The starting design was a 114-residue nanobody, modelled against a helical surface of aminopeptidase N from Mycobacteriales. Every structure and binding outcome described here is a prediction, with no experiment behind it.

Target sequence: MQRDPTAAGKRHAAQARAARPQFVVKDEAFTTVVEDDTLANATGRAMIAGIAAPGQGELLKPFARRYFQAIPGVWARRSGEVAQSVVIGLYPHWDISEQGITAAEEFLSDPEVPPALRRLVLEGQAAVQRSLRARNFDADG

Starting nanobody, numbered sequentially rather than by an antibody scheme: QVQLQESGGGLVQAGGSLRLSCAASGSISEFDYTGWYRQAPGKQREFVAISWDGRTDYAGSVKGRFTISRDNAKNTVYLQMNSLEPEDTAVYYCNVYKKNKLYWGQGTQVTVSA

A model of the two together, with the target as the first chain:
Amino acid sequence: MQRDPTAAGKRHAAQARAARPQFVVKDEAFTTVVEDDTLANATGRAMIAGIAAPGQGELLKPFARRYFQAIPGVWARRSGEVAQSVVIGLYPHWDISEQGITAAEEFLSDPEVPPALRRLVLEGQAAVQRSLRARNFDADG
Amino acid sequence: QVQLQESGGGLVQAGGSLRLSCAASGSISEFDYTGWYRQAPGKQREFVAISWDGRTDYAGSVKGRFTISRDNAKNTVYLQMNSLEPEDTAVYYCNVYKKNKLYWGQGTQVTVSA
Repeated sequence: MQRDPTAAGKRHAAQARAARPQFVVKDEAFTTVVEDDTLANATGRAMIAGIAAPGQGELLKPFARRYFQAIPGVWARRSGEVAQSVVIGLYPHWDISEQGITAAEEFLSDPEVPPALRRLVLEGQAAVQRSLRARNFDADG
Repeated sequence: QVQLQESGGGLVQAGGSLRLSCAASGSISEFDYTGWYRQAPGKQREFVAISWDGRTDYAGSVKGRFTISRDNAKNTVYLQMNSLEPEDTAVYYCNVYKKNKLYWGQGTQVTVSA
């Protein structure tokens, strides 16, 4: 199916807006992605890409914590496709730290976490663990 | 588990100052971040200020006039509000984040008269 050109332009604008390095911008974008049940998946992915713009790890640290509070609700309320997109895309890959790994462990300690959600969080945690090991290896170098 | 109590609100004339306090149960040095939001009648709650890892950020409308700070010995987060304007009238809420949970206070009213 051919794309609507104005829809693509709106998605690019959504990504650019969410990429701005200001807490209020990230706060509004994050809140929209996790709370707006009417948000189209393509628009949500564009906003997520903007939130996770490179080089903003220190700005994004508060959202690494908010992620774990938010995703059970996203999982319960959204379609499986959208929920997976949010859980995978918003995973705090920018928080390459022992504290971030521990935050994921605390989330996973809850036996009520659905098995599919648990697997996605484990995959994100593993990626951060690999990044942390790579960072430590380079520092020893 | 974390209880927050705001205070320091009130009526002030334009150009005046107020210092809001947010007293927390437990040690505030263990919070991942602390923040202030506000809500005017009929409007959505909006971001005011945040502090994390020695960093701060502010909404554009309050930058240069408001300062977030903390006193670990008193387990209290502050919002110093200078050069107040009528559009700053709102209920102000503090929040903190600890162990994957976000906690909110009950709010304190700030009213700025012309």

All three CDRs and part of the framework met the target. Framework residues Y37 and F47 lay against target D27, F23 and V24. CDR2 covered target F23 and the stretch from E58 to P62, while CDR1 and CDR3 converged on target R65 and R66, with CDR3 reaching on to F68, Q69 and A103. Each mutant was compared with the reference, the best design so far, which at first was this one.

The first mutant was D53E/R55Q/Y97I. In CDR2, D53 had formed a salt bridge with target K61, close to the like charge of E58, and R55 had paired with that glutamate. In CDR3, Y97 had packed on target R65 and R66 and hydrogen-bonded to the R65 backbone. The predicted interface was far worse than that of the reference. No reliable pose emerged, so the three substitutions could not be weighed separately.

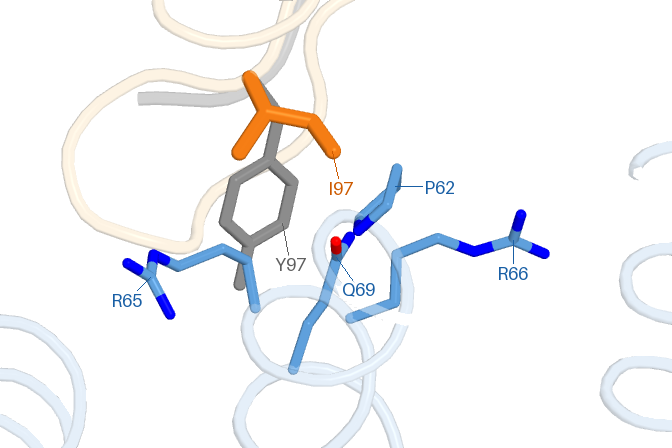
Y97I overlaid on the reference pose near target R65 and R66, with the old side chain gray, the new one orange and target residues blue. The close-ups each come from a single predicted structure, whose polar contacts are dashed; the text goes by what most predictions agree on, which may be fewer bonds.

Y33F/R55G/D57N changed R55 along with CDR1's Y33, which had rested on target P62 and R66, and CDR2's D57, which had packed on target F23 and hydrogen-bonded to its backbone. With these installed, the nanobody was predicted to be a far inferior binder. It found no convincing placement. Glycine cannot pair with target E58, which may have contributed.

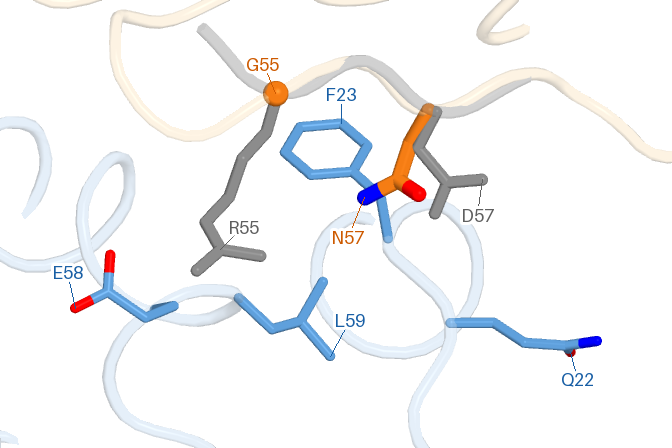
D57N and R55G overlaid on the reference pose near target F23, E58 and L59.

D53Q/Y97F took the charge from the partner of target K61 and the hydroxyl from the ring lying on target R65 and R66. Carrying both, the nanobody was expected to bind far worse than the reference. Its pose was uncertain, a reminder that chemically modest substitutions need not be harmless.

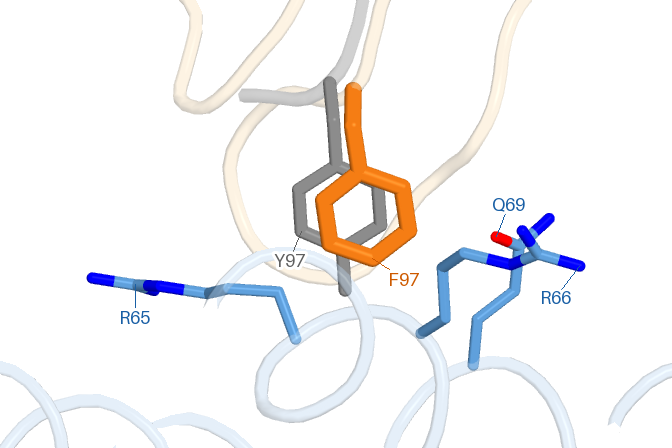
Y97F beside target R65, R66 and Q69.

D32E/Y97L lengthened the CDR1 aspartate that had formed a salt bridge with target R65, and replaced the tyrosine touching that same arginine. Predicted affinity declined steeply. Although the negative charge was kept, no dependable pose remained to show which substitution mattered.

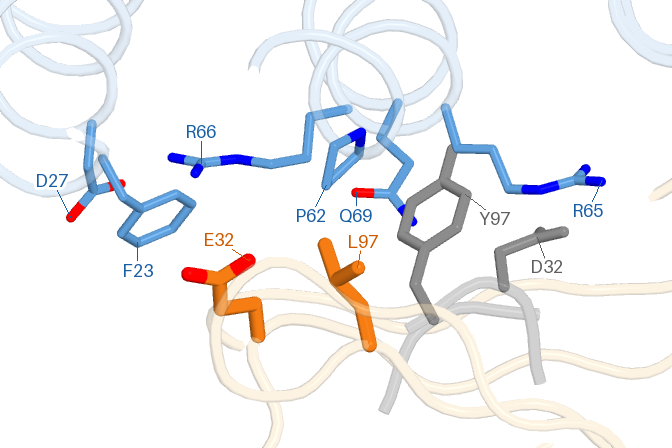
Y97L and D32E with target P62, R65, R66 and Q69.

Y97D/N100Q/L102F altered three CDR3 contacts. Besides Y97, it replaced N100, which had packed on target F68 and hydrogen-bonded to the A103 backbone, and L102, whose backbone had bonded to target Q69. The computed effect on binding was strongly unfavorable. An aspartate near two target arginines might seem attractive, but this combination yielded no trustworthy complex.

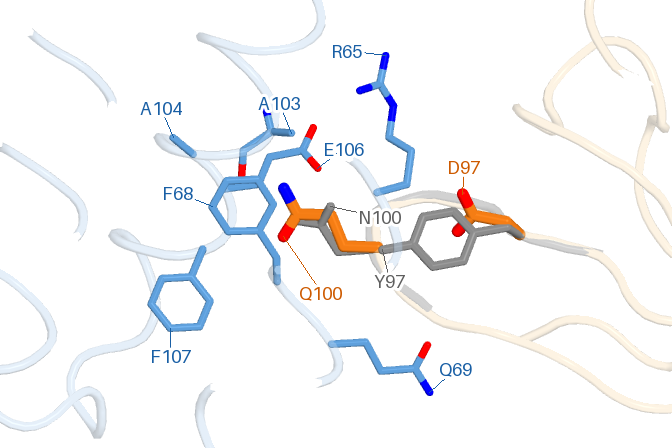
N100Q and Y97D overlaid on the reference pose near target R65, F68 and A103.

Y97L alone exchanged the ring on target R65 and R66 for a smaller aliphatic group. The predicted interface was better, and this mutant became the reference. Leucine kept the packing on both arginines without the backbone hydrogen bond. N100 gained a hydrogen bond to target R65, and L102 traded its bond to target Q69 for packing. Arginine has a long hydrocarbon stem, which probably suited leucine. The result also pointed to D32E as the liability in the earlier pair.

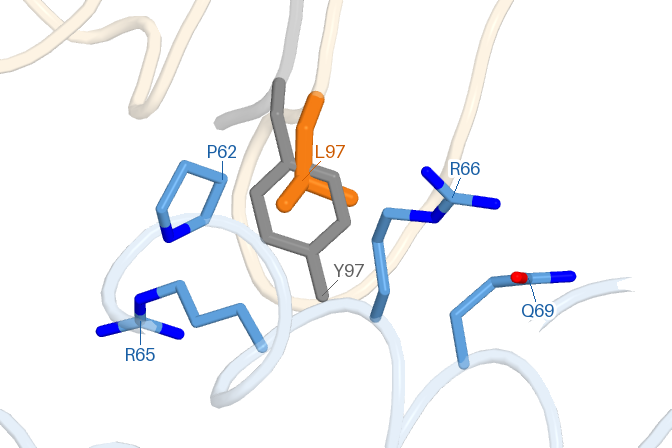
Y97L beside target P62, R65, R66 and Q69.

D32W/D53A removed the acids paired with target R65 and K61. The nanobody was predicted to be a far inferior binder. It had no well-defined pose, plausibly because neither new side chain could balance a positive charge.

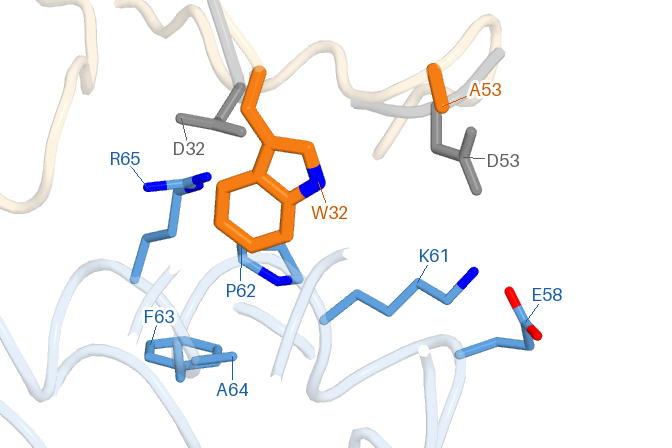
D32W and D53A overlaid on the reference pose near target E58, K61 and R65.

W52Y/K101T replaced a CDR2 tryptophan that had packed on target P62 and hydrogen-bonded to the E58 backbone, plus a CDR3 lysine that only grazed target Q69. The mutant was expected to bind far worse, and it could not be placed with confidence. The smaller ring was the likelier cause, given how little K101 touched, but neither was tested alone.

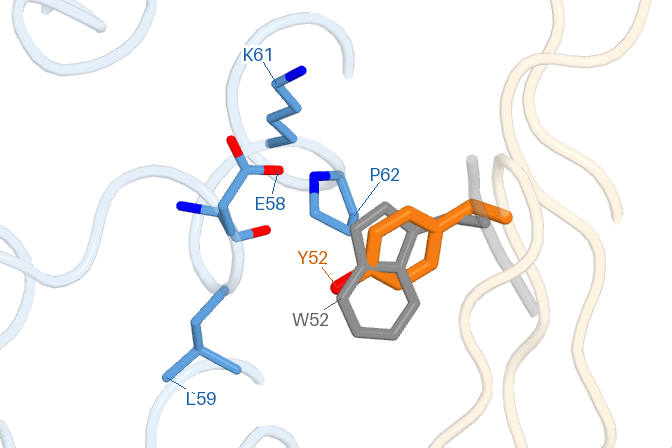
W52Y overlaid on the reference pose near target E58, L59, K61 and P62.

Y33A/D53I/L102G changed the tyrosine on target P62 and R66, by then also hydrogen-bonded to R66, the aspartate paired with target K61, and the leucine on target Q69. Predicted affinity fell sharply. No credible pose survived, perhaps because packing and a charge pair were stripped away together.

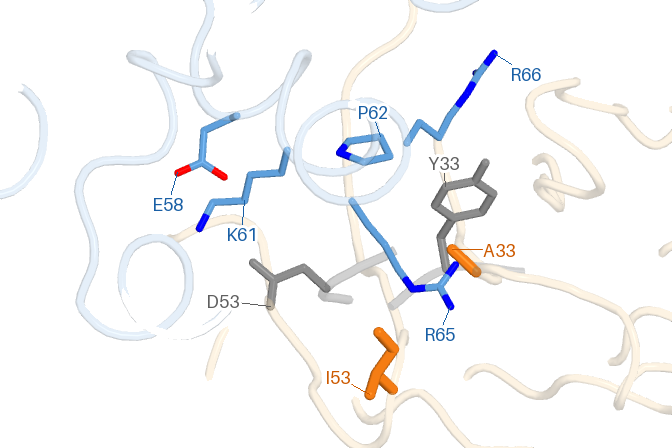
Y33A and D53I with target K61, P62 and R66.

N100L replaced the asparagine that had touched target F68 and hydrogen-bonded to R65 and the A103 backbone. Its computed effect on binding was unfavorable. Leucine packed on target F68, E106 and F107 but could make neither hydrogen bond. In this background, the added packing apparently did not repay that loss.

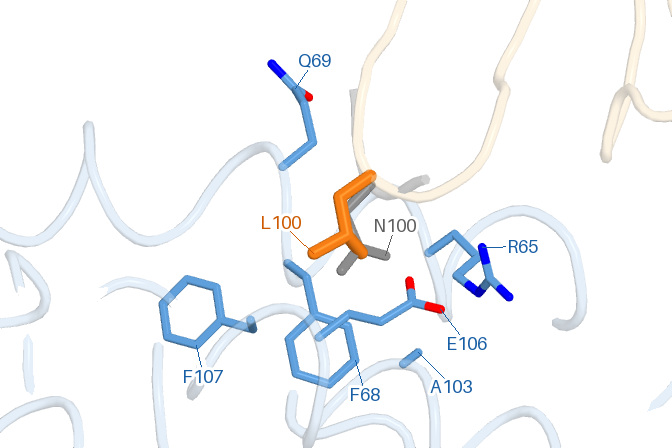
N100L among target R65, F68, A103, E106 and F107.

G54D/L97M/N100L combined that substitution with changes to a CDR2 glycine that had no steady contact and to the leucine on target R65 and R66. The predicted interface was better, making this the reference. M97 stayed on both arginines, and L100 now packed on target R65 and A103 as well as F68, E106 and F107. D54 made no lasting contact, though W52 and D53 gained packing on target K61. Flexible methionine may have let L100 settle more fully, or D54 may have acted through its loop. Either way, the value of N100L depended on its company.

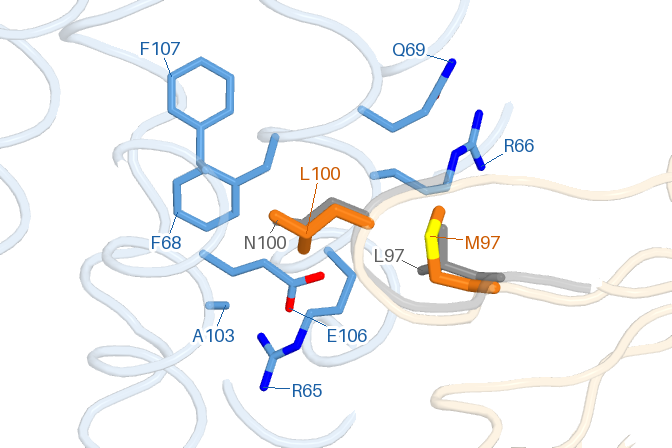
N100L and L97M with target R65, R66, F68 and F107.

D57E/K99S lengthened the aspartate bonded to the target F23 backbone and shortened a CDR3 lysine that had packed on target E106. The nanobody was predicted to be a superior binder and became the reference. E57 gave up the hydrogen bond but packed on both target F23 and L59, while S99 only brushed target E106. W52 lost its backbone bond to target E58, and D53 its packing on K61, though the salt bridge stayed. Glutamate's longer reach may have helped, but its share was not isolated.

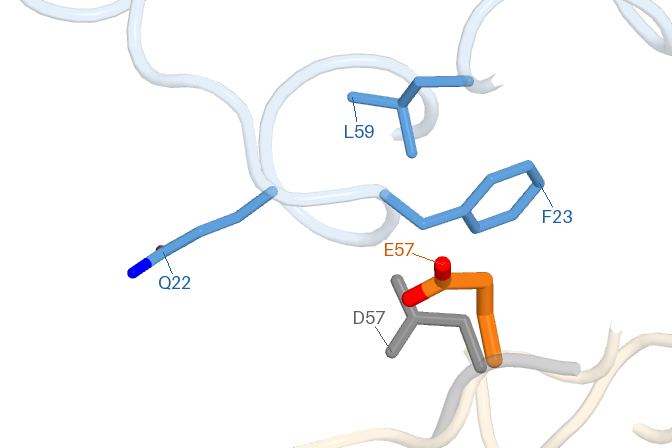
D57E beside target Q22, F23 and L59.

Y33K/D53Y/S99D changed the ring on target P62 and R66, the partner of target K61, and the serine at the edge of target E106. The mutant was expected to bind far worse. No settled pose was found. Repulsion was a possible reason, since lysine would sit near target R66 and aspartate near target E106, with the K61 salt bridge gone too.

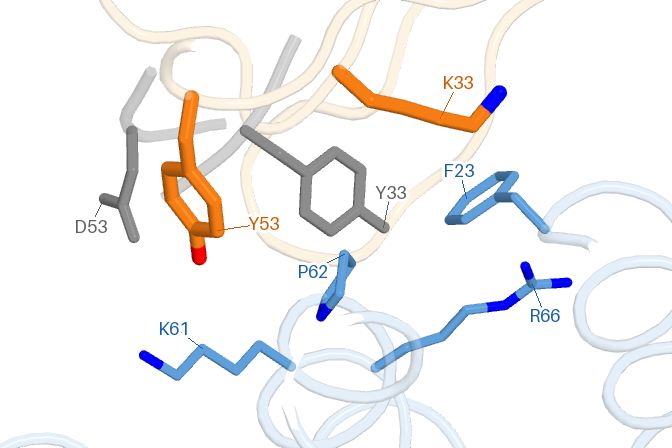
Y33K and D53Y with target K61, P62 and R66.

L100I moved the branch point of the side chain lying on target F68, A103, E106 and F107. Predicted affinity held about steady, and the reference was kept. Isoleucine touched the same four residues, suggesting that this patch accepted either shape. Small shifts elsewhere, including a new hydrogen bond from S99 to target E106 and the loss of M97's contact with target Q69, brought no net gain.

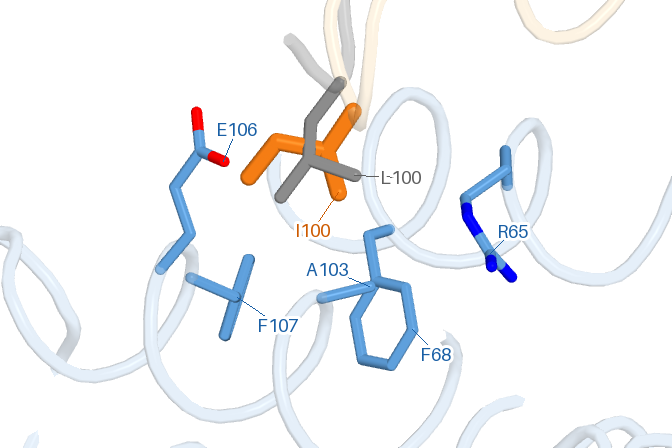
L100I among target F68, A103, E106 and F107.

R55S/E57D shortened the arginine that had paired with target E58 and packed on L59, and the glutamate lying on target F23 and L59. The computed effect on binding was unfavorable. S55 had no steady contact, and D57 recovered its bond to the target F23 backbone but no longer reached L59. Backbone hydrogen bonds from D57 and W52 returned, yet seemingly could not make up for the lost salt bridge and packing.

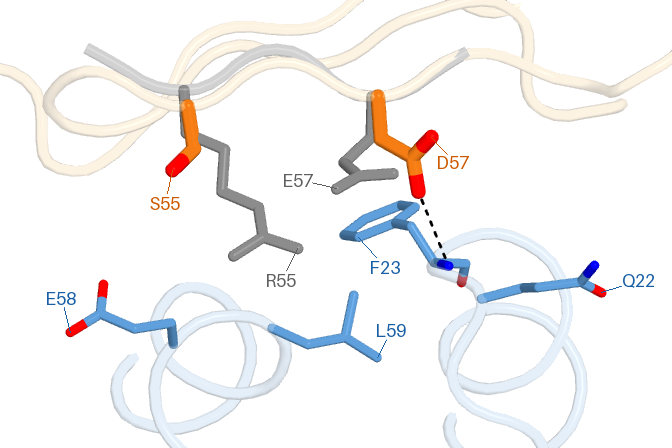
E57D and R55S with target F23, E58 and L59.

Y33Q/I50Y/M97W replaced the tyrosine on target P62 and R66, the CDR2 isoleucine on target F23 and P62, and the methionine on target R65, R66 and Q69. The predicted interface was worse than that of the reference. Y50 and W97 kept their predecessors' partners, but Q33 touched only target P62. Y37 gained a hydrogen bond to target R66, while D32 and L102 lost packing on target R65 and Q69. The larger rings may have displaced their neighbors, or the ring at binder position 33 may have been missed.

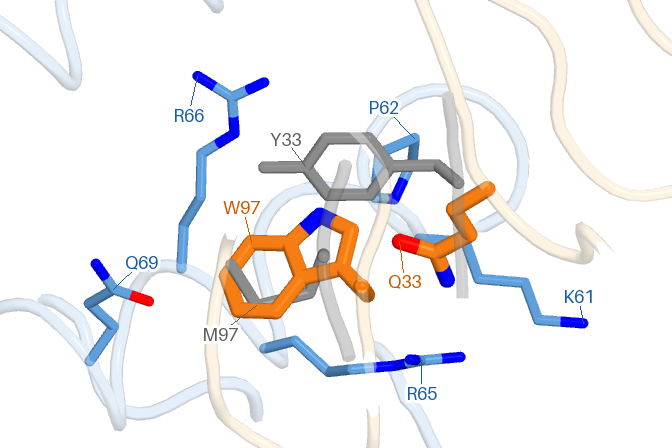
M97W and Y33Q with target P62, R65, R66 and Q69.

I50T/R55Y made the residue on target F23 and P62 smaller and more polar, and replaced the arginine paired with target E58. The nanobody was predicted to be a far inferior binder. It lacked a reliable pose, consistent with weakening a hydrophobic contact and a charge pair at once.

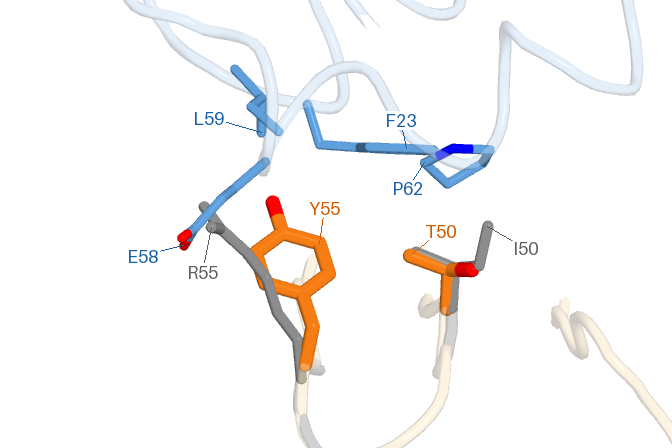
R55Y and I50T overlaid on the reference pose near target F23, E58, L59 and P62.

The best design overall was therefore the reference established by D57E/K99S. It differed from the start by G54D/D57E/Y97M/K99S/N100L, had a confidently modelled interface, and was predicted to bind far better.

Final sequence: QVQLQESGGGLVQAGGSLRLSCAASGSISEFDYTGWYRQAPGKQREFVAISWDDRTEYAGSVKGRFTISRDNAKNTVYLQMNSLEPEDTAVYYCNVMKSLKLYWGQGTQVTVSA

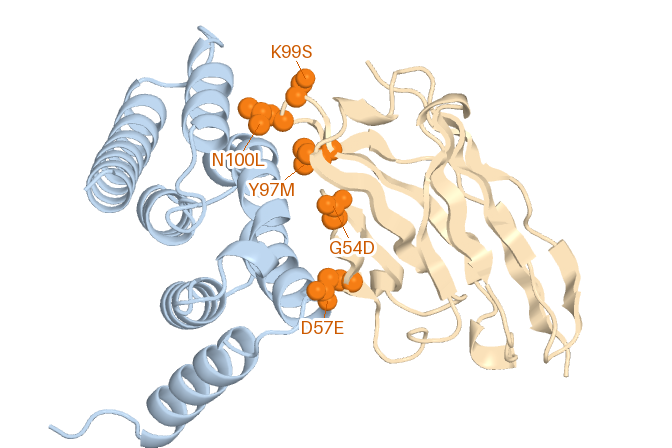
The final complex, with the target pale blue, the binder pale orange and side chains that differ from the start as orange spheres.

Taken together, the predictions favored broad packing held in place by charge pairs. Binder F47, I50, W52 and Y33 covered the nonpolar surface around target F23, V24, L59 and P62, with Y37 bonded to target D27. Aspartates at binder positions 32 and 53 met target R65 and K61, and arginine at 55 met target E58. Every mutant that altered Y33, I50, W52 or one of those three charges fared worse, although always alongside other substitutions.

The favored additions were leucine or methionine at binder position 97, against the target arginines, and glutamate at 57, seen with S99, reaching target F23 and L59. Leucine or isoleucine at 100 suited the target F68 and F107 patch in designs that also carried M97 and D54. The predictions argued against stripping the salt bridges, lengthening D32 or shrinking the central hydrophobic residues, and gave little reason to preserve a backbone hydrogen bond for its own sake.